# A nanobody interface with the regulatory protein PAI 1

## The starting interface

The starting design was a 124-residue nanobody that lay across helices, loops and a strand of its target, protease synthase and sporulation negative regulatory protein PAI 1 from Bacillota. All structures and binding effects described here came from computation, not measurement.

Target sequence: MNLVFKKITTDDIAKLQQIAKDTFRETFGHHNTDAELAAYFNTAFSHETLTKEVLNPESQHYFAILDGTIAGYLKLNQGAAQTEQELENAFEVQRIYVLQAFQGQGLGKFLFEKALQLACETDCEWVWLGVWDQNYKAQRFYAKYQFERFGEHQFPVADKVDTDWLLRRSVASLQAQFGNK

Starting nanobody: QVQLQESGGGLVQAGGSLRLSCAASGRTYRPALMGWFRQAPGKEREFVAAVIWDVGVPYYADSVKGRFTISRDNAKNTVFLQMNSLKPEDTAVYYCAGASGYFDPYKERFYFYWGKGTQVTVSS

Predicted structure:
């Protein structure tokens, strides 16, 4: 088993676009019509949008590659690129997705631990993320890494409201746990 | 909650220009999309323009393409609509709107935060 963590560049936009669409459809496709998915893909995952996101120096994107196949991806943000500004000096894990065919093989853990390692290499005080309030599996996963709820954010979507919990962990506690000098 | 406040409307002669502003306040997060819609008397509200907040990618209604430019200033939580070469048919109340997700930018049903509107009147 050969598992690689590869930084995404502008040479990879087509591959990034494909995995972003595929993982989004697998994760959220049950809640959206084909037309809604297409509109989302033409907005959030257009070639132009993804290129500008990859070129933003406050964002970082990575693939998880298992035995030569792109199996998942990660998007990390700092500064103004973050989706929320409630924490000062913070490092956001915005997107962490693994293709359904590759789930159950530790790739989510691999990507998340790489994100935490990268956060420890910054001068940020906090690592944070959002998680759907009914995604109990993901909530238990983050609790194992000692992430704690500090807020919530409601997403009104069409005729319903989704709620995300906002979770954080101090970078200092991560550094102490992992012996980062 | 997000609160949106439009400004910059007024009376202008055909061929003139106006710049609309929309300031967002009352919370710490930013929408995924910010946009402008307009409603002329007796007509349905229609899409004018939208911008992806993070990266500045714009979308325009065909009727305003080449004449209007949408932009934003992340530091000020403000979106702008520069309206050039104005025509009498651009007369409407202009509403600023925000969406939490990346849905169809042309469809008002996906925008949940709305300003009270600002009047633009273009005289011939």

Residues are numbered sequentially along each chain, without an antibody numbering scheme. The binder's CDR1 reached the target loop from Ala80 to Glu86, and CDR2 rested on the target between Asn42 and Glu53. CDR3 spanned the target's helical stretch from Glu36 to Ala44 and its segment from Phe155 to Val157. Each mutant was built on, and compared with, the best design so far, called the incumbent. All mutations were in the binder.

## CDR1 and the flanking contacts

The first mutant had glutamine in place of Arg30, which hydrogen-bonded to the target backbone at Ala80, Ala81 and Gln82, and tyrosine in place of Phe112, which lay against target Pro156. Predicted binding was greatly impaired. No reliable pose emerged. Glutamine may have lacked arginine's reach, although the two mutations could not be separated.

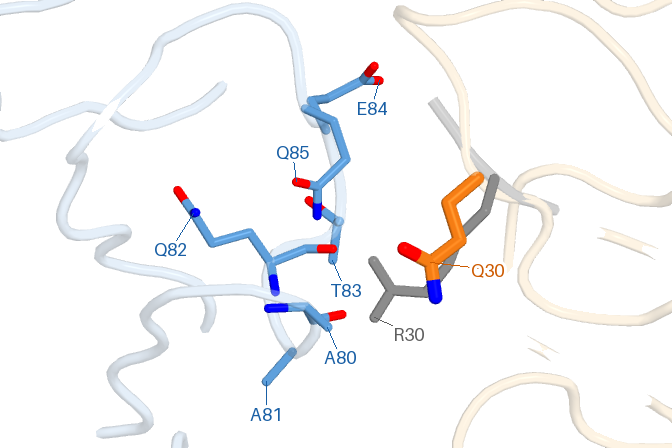
Glutamine in place of Arg30 near target Ala80 to Gln85, with the old side chain gray, the new one orange and target residues blue. In every panel, a dashed line is a polar contact in that particular model; the discussion ignores those that don't recur across predictions.

Next came phenylalanine in place of Arg27, leucine in place of Tyr102 and methionine in place of Arg109. Arg27 grazed target His153, Tyr102 rested on target Tyr40, Thr43 and Ala44, and Arg109 formed a salt bridge with target Glu36. This mutant was predicted to be far looser than the incumbent. Its placement was uncertain, possibly because methionine could not replace the salt bridge.

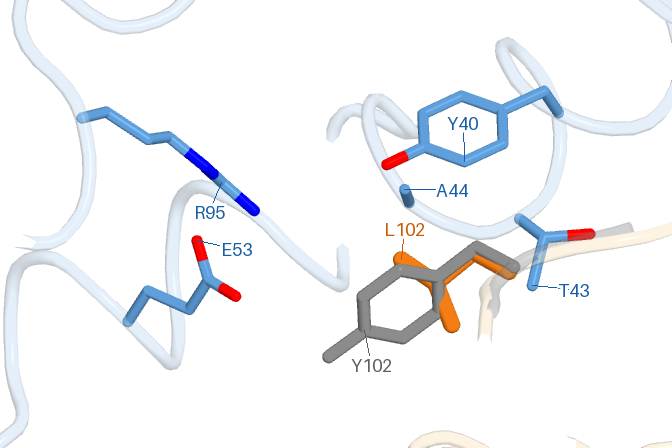
Leucine in place of Tyr102, overlaid on the incumbent's pose near target Tyr40, Thr43 and Ala44.

Another mutant combined tyrosine in place of Thr28, tryptophan in place of Arg30 and asparagine in place of Val55. Thr28 hydrogen-bonded to target Glu86, Arg30 held the same loop, and Val55 touched target Thr49, Lys52 and Glu53. In silico, the mutations lowered affinity sharply. The binder found no dependable position, and two large rings may have crowded the target loop.

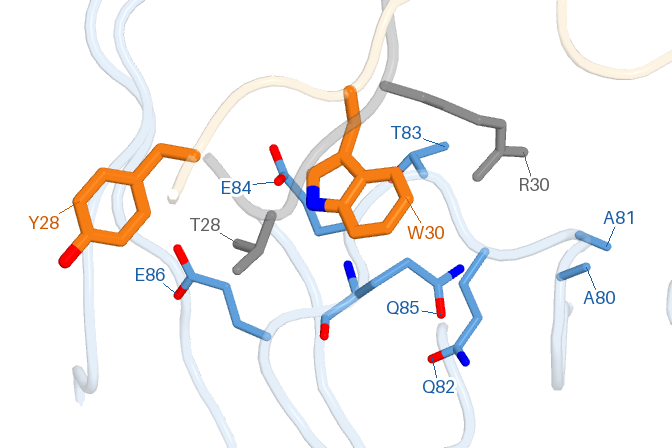
Tryptophan in place of Arg30 and tyrosine in place of Thr28, overlaid on the incumbent's pose beside target Ala80 to Glu86.

Serine in place of Arg30, the loop's backbone partner, was tested with leucine in place of Tyr59 and methionine in place of Tyr113. Tyr59 hydrogen-bonded to the backbone of target Asn42 and leaned on target Thr43, while Tyr113 brushed target Gln154 and Pro156. Computed binding was severely impaired. No convincing complex formed, perhaps because backbone bonds from two loops were removed together.

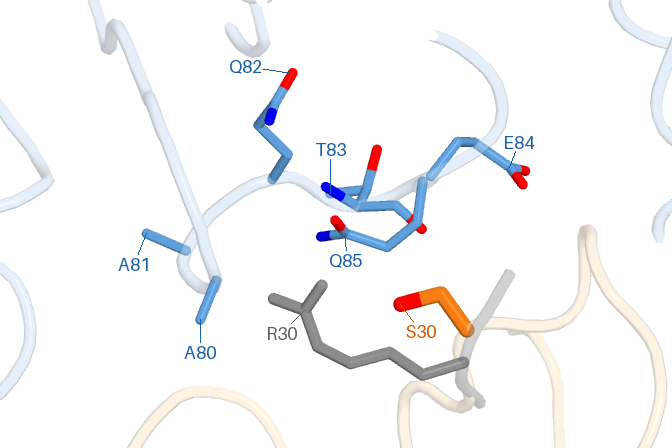
Serine in place of Arg30, overlaid on the incumbent's pose near target Ala80 to Gln85.

Tryptophan in place of Tyr29, which touched target Glu84 and His153, accompanied lysine in place of Arg30 at the target loop and arginine in place of Tyr102 on the helix. The prediction was a much looser binder. The pose was again unresolved. Keeping a positive charge at position 30 was insufficient in this combination, which also put a charge at a packing site.

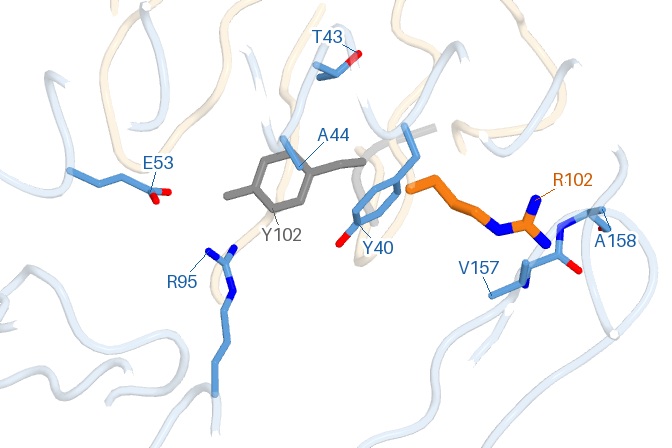
Arginine in place of Tyr102, overlaid on the incumbent's pose near target Tyr40, Thr43 and Ala44.

## The CDR3 loop

A single mutation put serine in place of Tyr106, which had no persistent contact with the target. In silico, it raised affinity, and the mutant became the incumbent. Ser106 made no lasting contact either, but binder Phe110 now met target Ala158, while binder Asp104 left target Ala39. The benefit was probably indirect, perhaps through the shape of the loop.

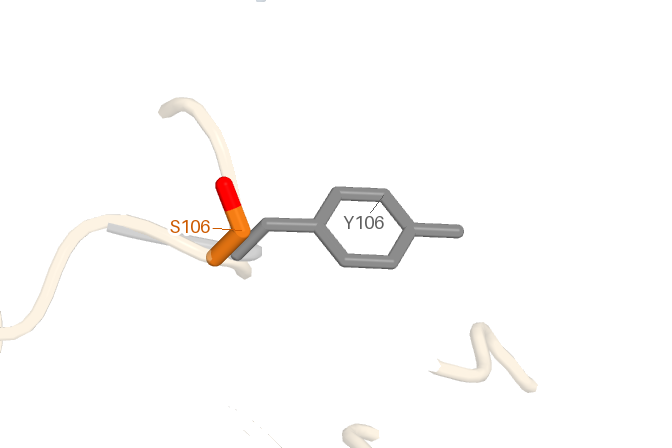
Serine in place of Tyr106, with no target residue close enough to be drawn.

On that background came glycine in place of Ser100, arginine in place of Tyr102 and tyrosine in place of Phe103. Ser100 touched target Phe155, Tyr102 sat on its helical patch, and Phe103 now only skimmed target Ala39 and Thr43. Modelled binding was impaired. The binder took a different pose, with Arg102 forming salt bridges to target Glu84 and Asp164, Tyr103 against target Phe24, Phe28, Arg95 and Tyr97, and Gly100 out of steady contact. These new interactions apparently did not repay the loss of the original arrangement.

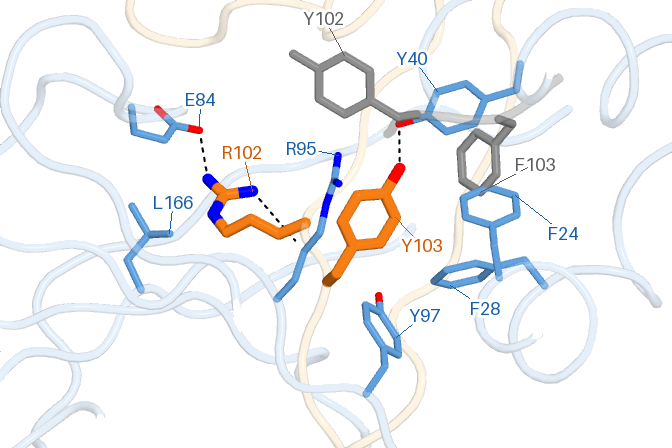
Arginine in place of Tyr102 and tyrosine in place of Phe103 near target Phe24, Phe28, Glu84 and Tyr97, with the old binder overlaid on the new pose.

The following mutant had leucine in place of Tyr102, tryptophan in place of Phe103 and tyrosine in place of Phe110. The old residues respectively covered the helical patch, skimmed its edge and touched target Ala158. It was predicted to bind more tightly and became the incumbent. Leu102 and Tyr110 kept their predecessors' partners. Trp103 reached target Phe24, Asn32, Tyr40 and Val157, and its backbone hydrogen-bonded to target Thr43. Binder Tyr59 gained a bond to that threonine's backbone, and binder Asp104 regained target Ala39, although binder Arg30 and Val55 lost target Ala81 and Thr49, respectively. The larger indole plausibly filled a partly aromatic site, but its contribution was not isolated. Leucine at 102 was evidently acceptable here, despite its presence in an earlier unfavorable mutant.

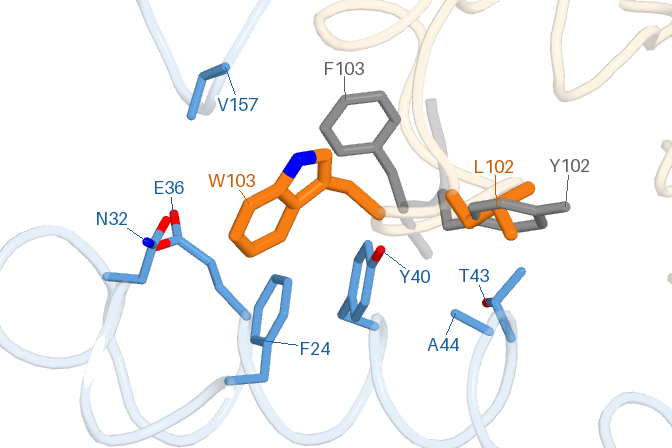
Tryptophan in place of Phe103 and leucine in place of Tyr102 among target Phe24, Asn32, Tyr40, Thr43 and Val157.

## CDR2 and the interface rim

Glutamine in place of Asp54, which lay near the like-charged target Glu53, was combined with leucine in place of Tyr59 and aspartate in place of Tyr110. Tyr59 bonded to the target backbone at Asn42 and Thr43, and Tyr110 touched target Ala158. In silico, affinity fell steeply. No trustworthy pose was obtained, so any relief of repulsion was presumably outweighed by other costs, such as losing the two rings.

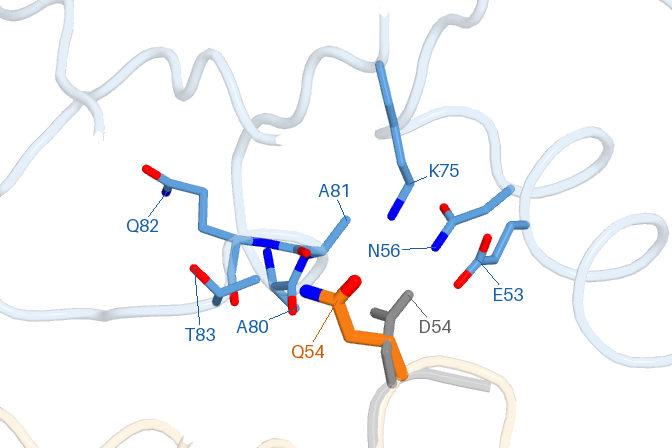
Glutamine in place of Asp54, overlaid on the incumbent's pose near target Glu53 and Asn56.

Histidine in place of Arg30, still bonded to the backbone of target Ala80 and Gln82, was paired with asparagine in place of Val57, which lay against target Glu48 and Lys52. Predicted binding was heavily impaired. The binder could not be placed reliably. Either shorter reach at 30 or lost nonpolar contact at 57 might have been responsible.

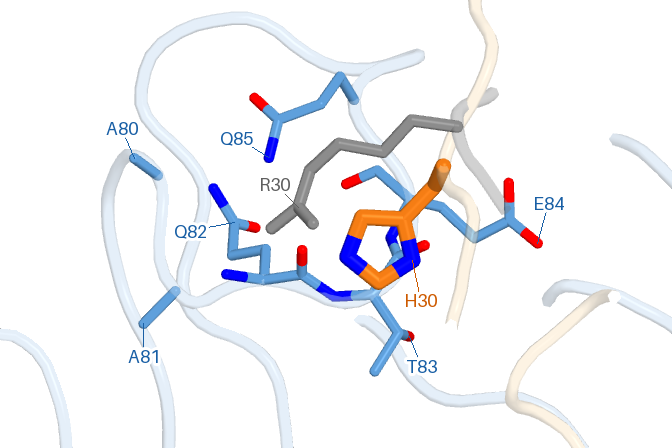
Histidine in place of Arg30, overlaid on the incumbent's pose near target Ala80 to Gln85.

Glycine in place of Tyr110, the partner of target Ala158, came with tryptophan in place of Tyr113, which just reached target Gln154. This binder was expected to be looser than the incumbent. Neither new residue kept steady contact, and glycine may also have made CDR3 more flexible.

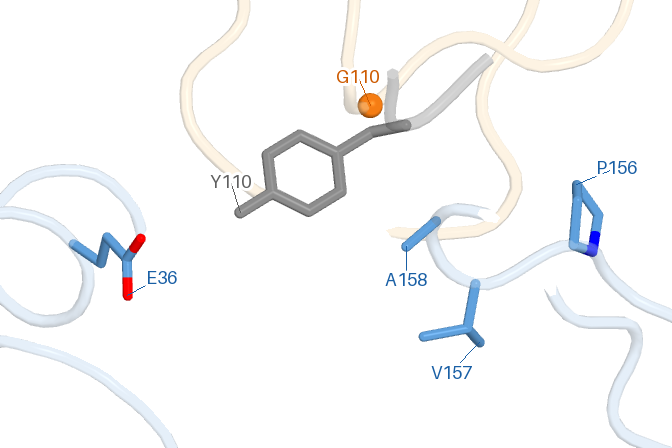
Glycine in place of Tyr110 near target Glu36 and Pro156 to Ala158.

Serine in place of Asp54, beside target Glu53, was then tried with asparagine in place of Asp104, which touched target Ala39. In silico, the pair raised affinity, and both mutations passed into the new incumbent. Ser54 only grazed the glutamate, and Asn104 stayed on the alanine. Binder Trp103 gained a backbone-to-backbone bond with target Tyr40, while its bond to target Thr43 disappeared, as did that of binder Tyr59. Removing two negative charges probably suited this acidic surface, although their separate effects were unknown.

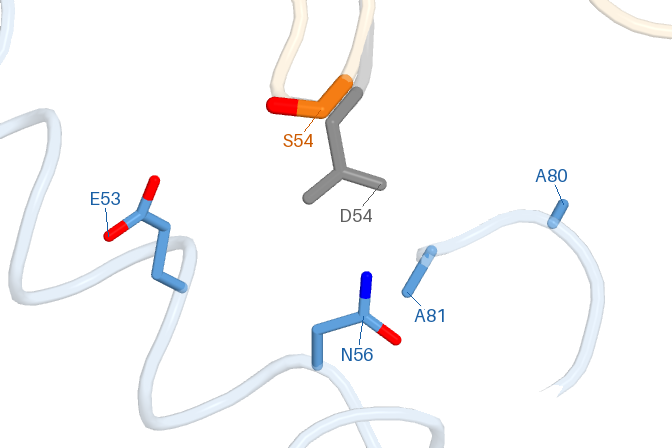
Serine in place of Asp54 near target Glu53 and Asn56.

Aspartate in place of Val57, which rested on target Glu48 and Lys52, was tested alone. Computed binding was greatly impaired. Asp57 formed a salt bridge with target Lys52 and a hydrogen bond with target Thr49, but lay close to the negative target Glu48. Binder Ile52 also lost target Thr49, and binder Tyr59 lost its bond to target Asn42. Repulsion and disturbed neighbors seemed to cost more than the salt bridge returned.

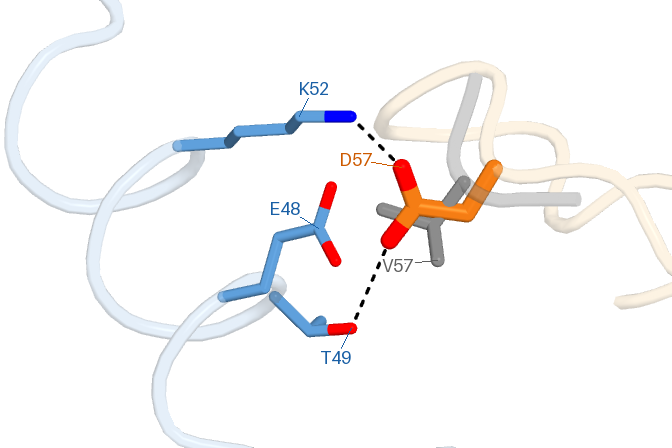
Aspartate in place of Val57 among target Glu48, Thr49 and Lys52.

Tyrosine in place of Val57, at the same site, was paired with leucine in place of Tyr59, the partner of target Asn42 and Thr43. The mutant was predicted to be far looser. Tyr57 kept the valine's partners and binder Arg30 gained contact with target Gln85, but Leu59 scarcely reached target Thr43 and made no hydrogen bond. The missing ring at 59 was a plausible cause, though extra bulk at 57 could not be excluded.

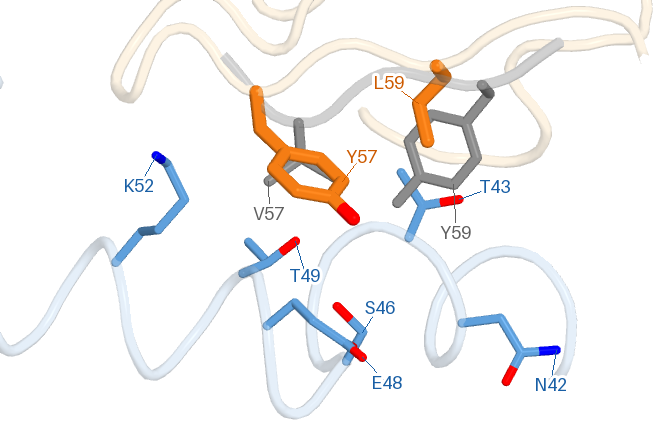
Tyrosine in place of Val57 and leucine in place of Tyr59 near target Asn42, Thr43, Glu48 and Lys52.

## Contacts across the three loops

Serine in place of Thr28, glycine in place of Val55 and leucine in place of Tyr110 were introduced together. Thr28 now rested on target Glu86, Val55 touched target Lys52 and Glu53, and Tyr110 brushed target Glu36. In silico, affinity dropped sharply. No credible pose remained, perhaps because smaller side chains thinned the packing of all three loops.

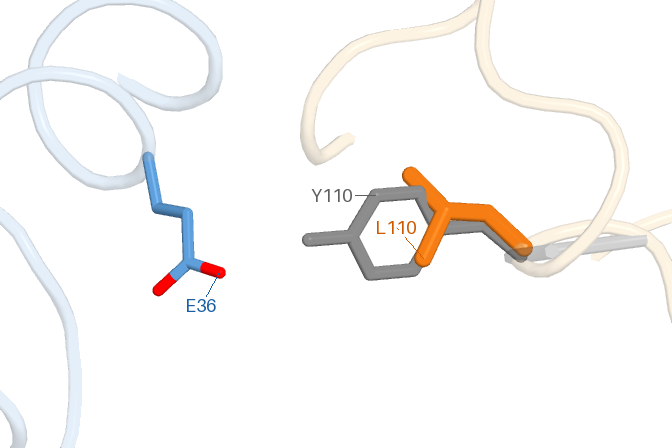
Leucine in place of Tyr110, overlaid on the incumbent's pose near target Glu36.

Another mutant carried serine in place of Pro105, glutamate in place of Phe112 and arginine in place of Tyr113. Pro105 lay on target Thr43, Phe112 on target Pro156, and Tyr113 lightly against target His153, Gln154 and Pro156. Modelled binding was severely impaired. Ser105 and Glu112 hardly reached the former partners, and Arg113 made no stable contact. Binder Thr28, Tyr29 and Trp103 also lost target Glu86, His153 and Glu36, respectively. Exchanging rings for polar side chains appeared to loosen the wider interface.

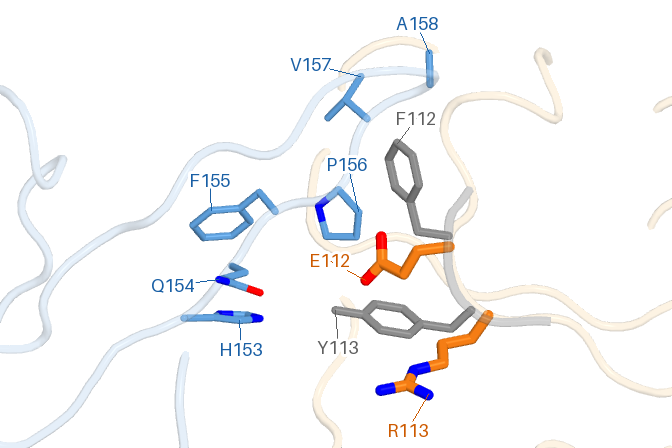
Glutamate in place of Phe112 and arginine in place of Tyr113 beside target His153 to Ala158.

Proline in place of Tyr59, proline in place of Leu102 and glutamine in place of Arg109 altered the residues facing the target's Asn42 and Thr43, its helical patch and its Glu36, respectively. The prediction was a far looser binder. Its position was indeterminate. The prolines may have distorted the backbone, and glutamine could not form the salt bridge.

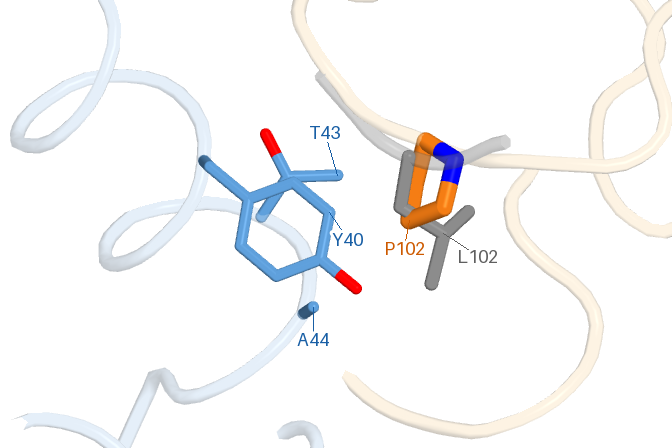
Proline in place of Leu102, overlaid on the incumbent's pose near target Tyr40, Thr43 and Ala44.

Threonine in place of Tyr29, phenylalanine in place of Tyr59 and alanine in place of Ser100 were also tested together. Tyr29 touched target Glu84 and His153, Tyr59 held target Asn42 and Thr43, and Ser100 met target Phe155. In silico, affinity was about unchanged, and the incumbent was retained. Thr29 hydrogen-bonded to both of the tyrosine's partners, Ala100 stayed on target Phe155, and Phe59 kept target Thr43 without the hydrogen bond. The ring at 59 may therefore have mattered more than its hydroxyl, unless the new bonds at 29 compensated.

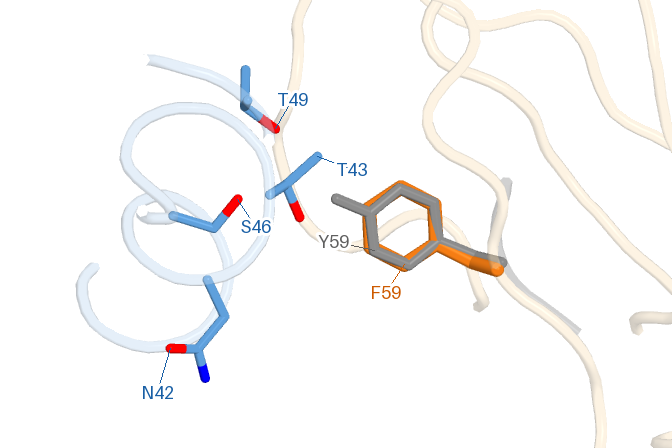
Phenylalanine in place of Tyr59 near target Asn42 and Thr43.

## The interface as a whole

The best design carried Ser54, Leu102, Trp103, Asn104, Ser106 and Tyr110. It was predicted to bind far better than the starting design, and its interface was modelled with confidence.

Final nanobody: QVQLQESGGGLVQAGGSLRLSCAASGRTYRPALMGWFRQAPGKEREFVAAVIWSVGVPYYADSVKGRFTISRDNAKNTVFLQMNSLKPEDTAVYYCAGASGLWNPSKERYYFYWGKGTQVTVSS

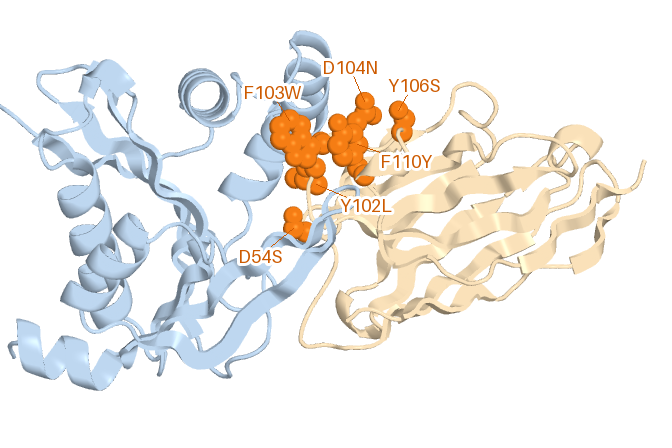
The final complex, with the target pale blue, the binder pale orange and side chains differing from the start shown as orange spheres.

The predictions favored a hydrophobic CDR3 core, with binder Leu102 on target Tyr40, Thr43 and Ala44, and the large ring of binder Trp103 against target Phe24, Asn32, Glu36 and Tyr40. Around it, they favored retaining binder Pro105 on target Thr43, binder Phe112 on target Pro156 and a positive residue at 109 opposite target Glu36. CDR2 was best served by valines at 55 and 57, an aromatic ring at 59 and neutral Ser54 beside target Glu53. Asparagine at 104 and serine at 106 were also favored, while threonine at 29 and alanine at 100 were tolerated in combination. Every mutant that replaced binder Arg30 fared much worse in the predictions, although none did so in isolation and it was not among the final design's main contacts.

The predictions disfavored negative charge near the target's glutamates, even where a salt bridge was available, as at binder position 57. They also disfavored combinations containing arginine at 102, leucine at 59, or new glycines or prolines at contact positions. Because most mutations were tested in groups, only the benefit of Ser106 and the cost of Asp57 could be assigned to single residues.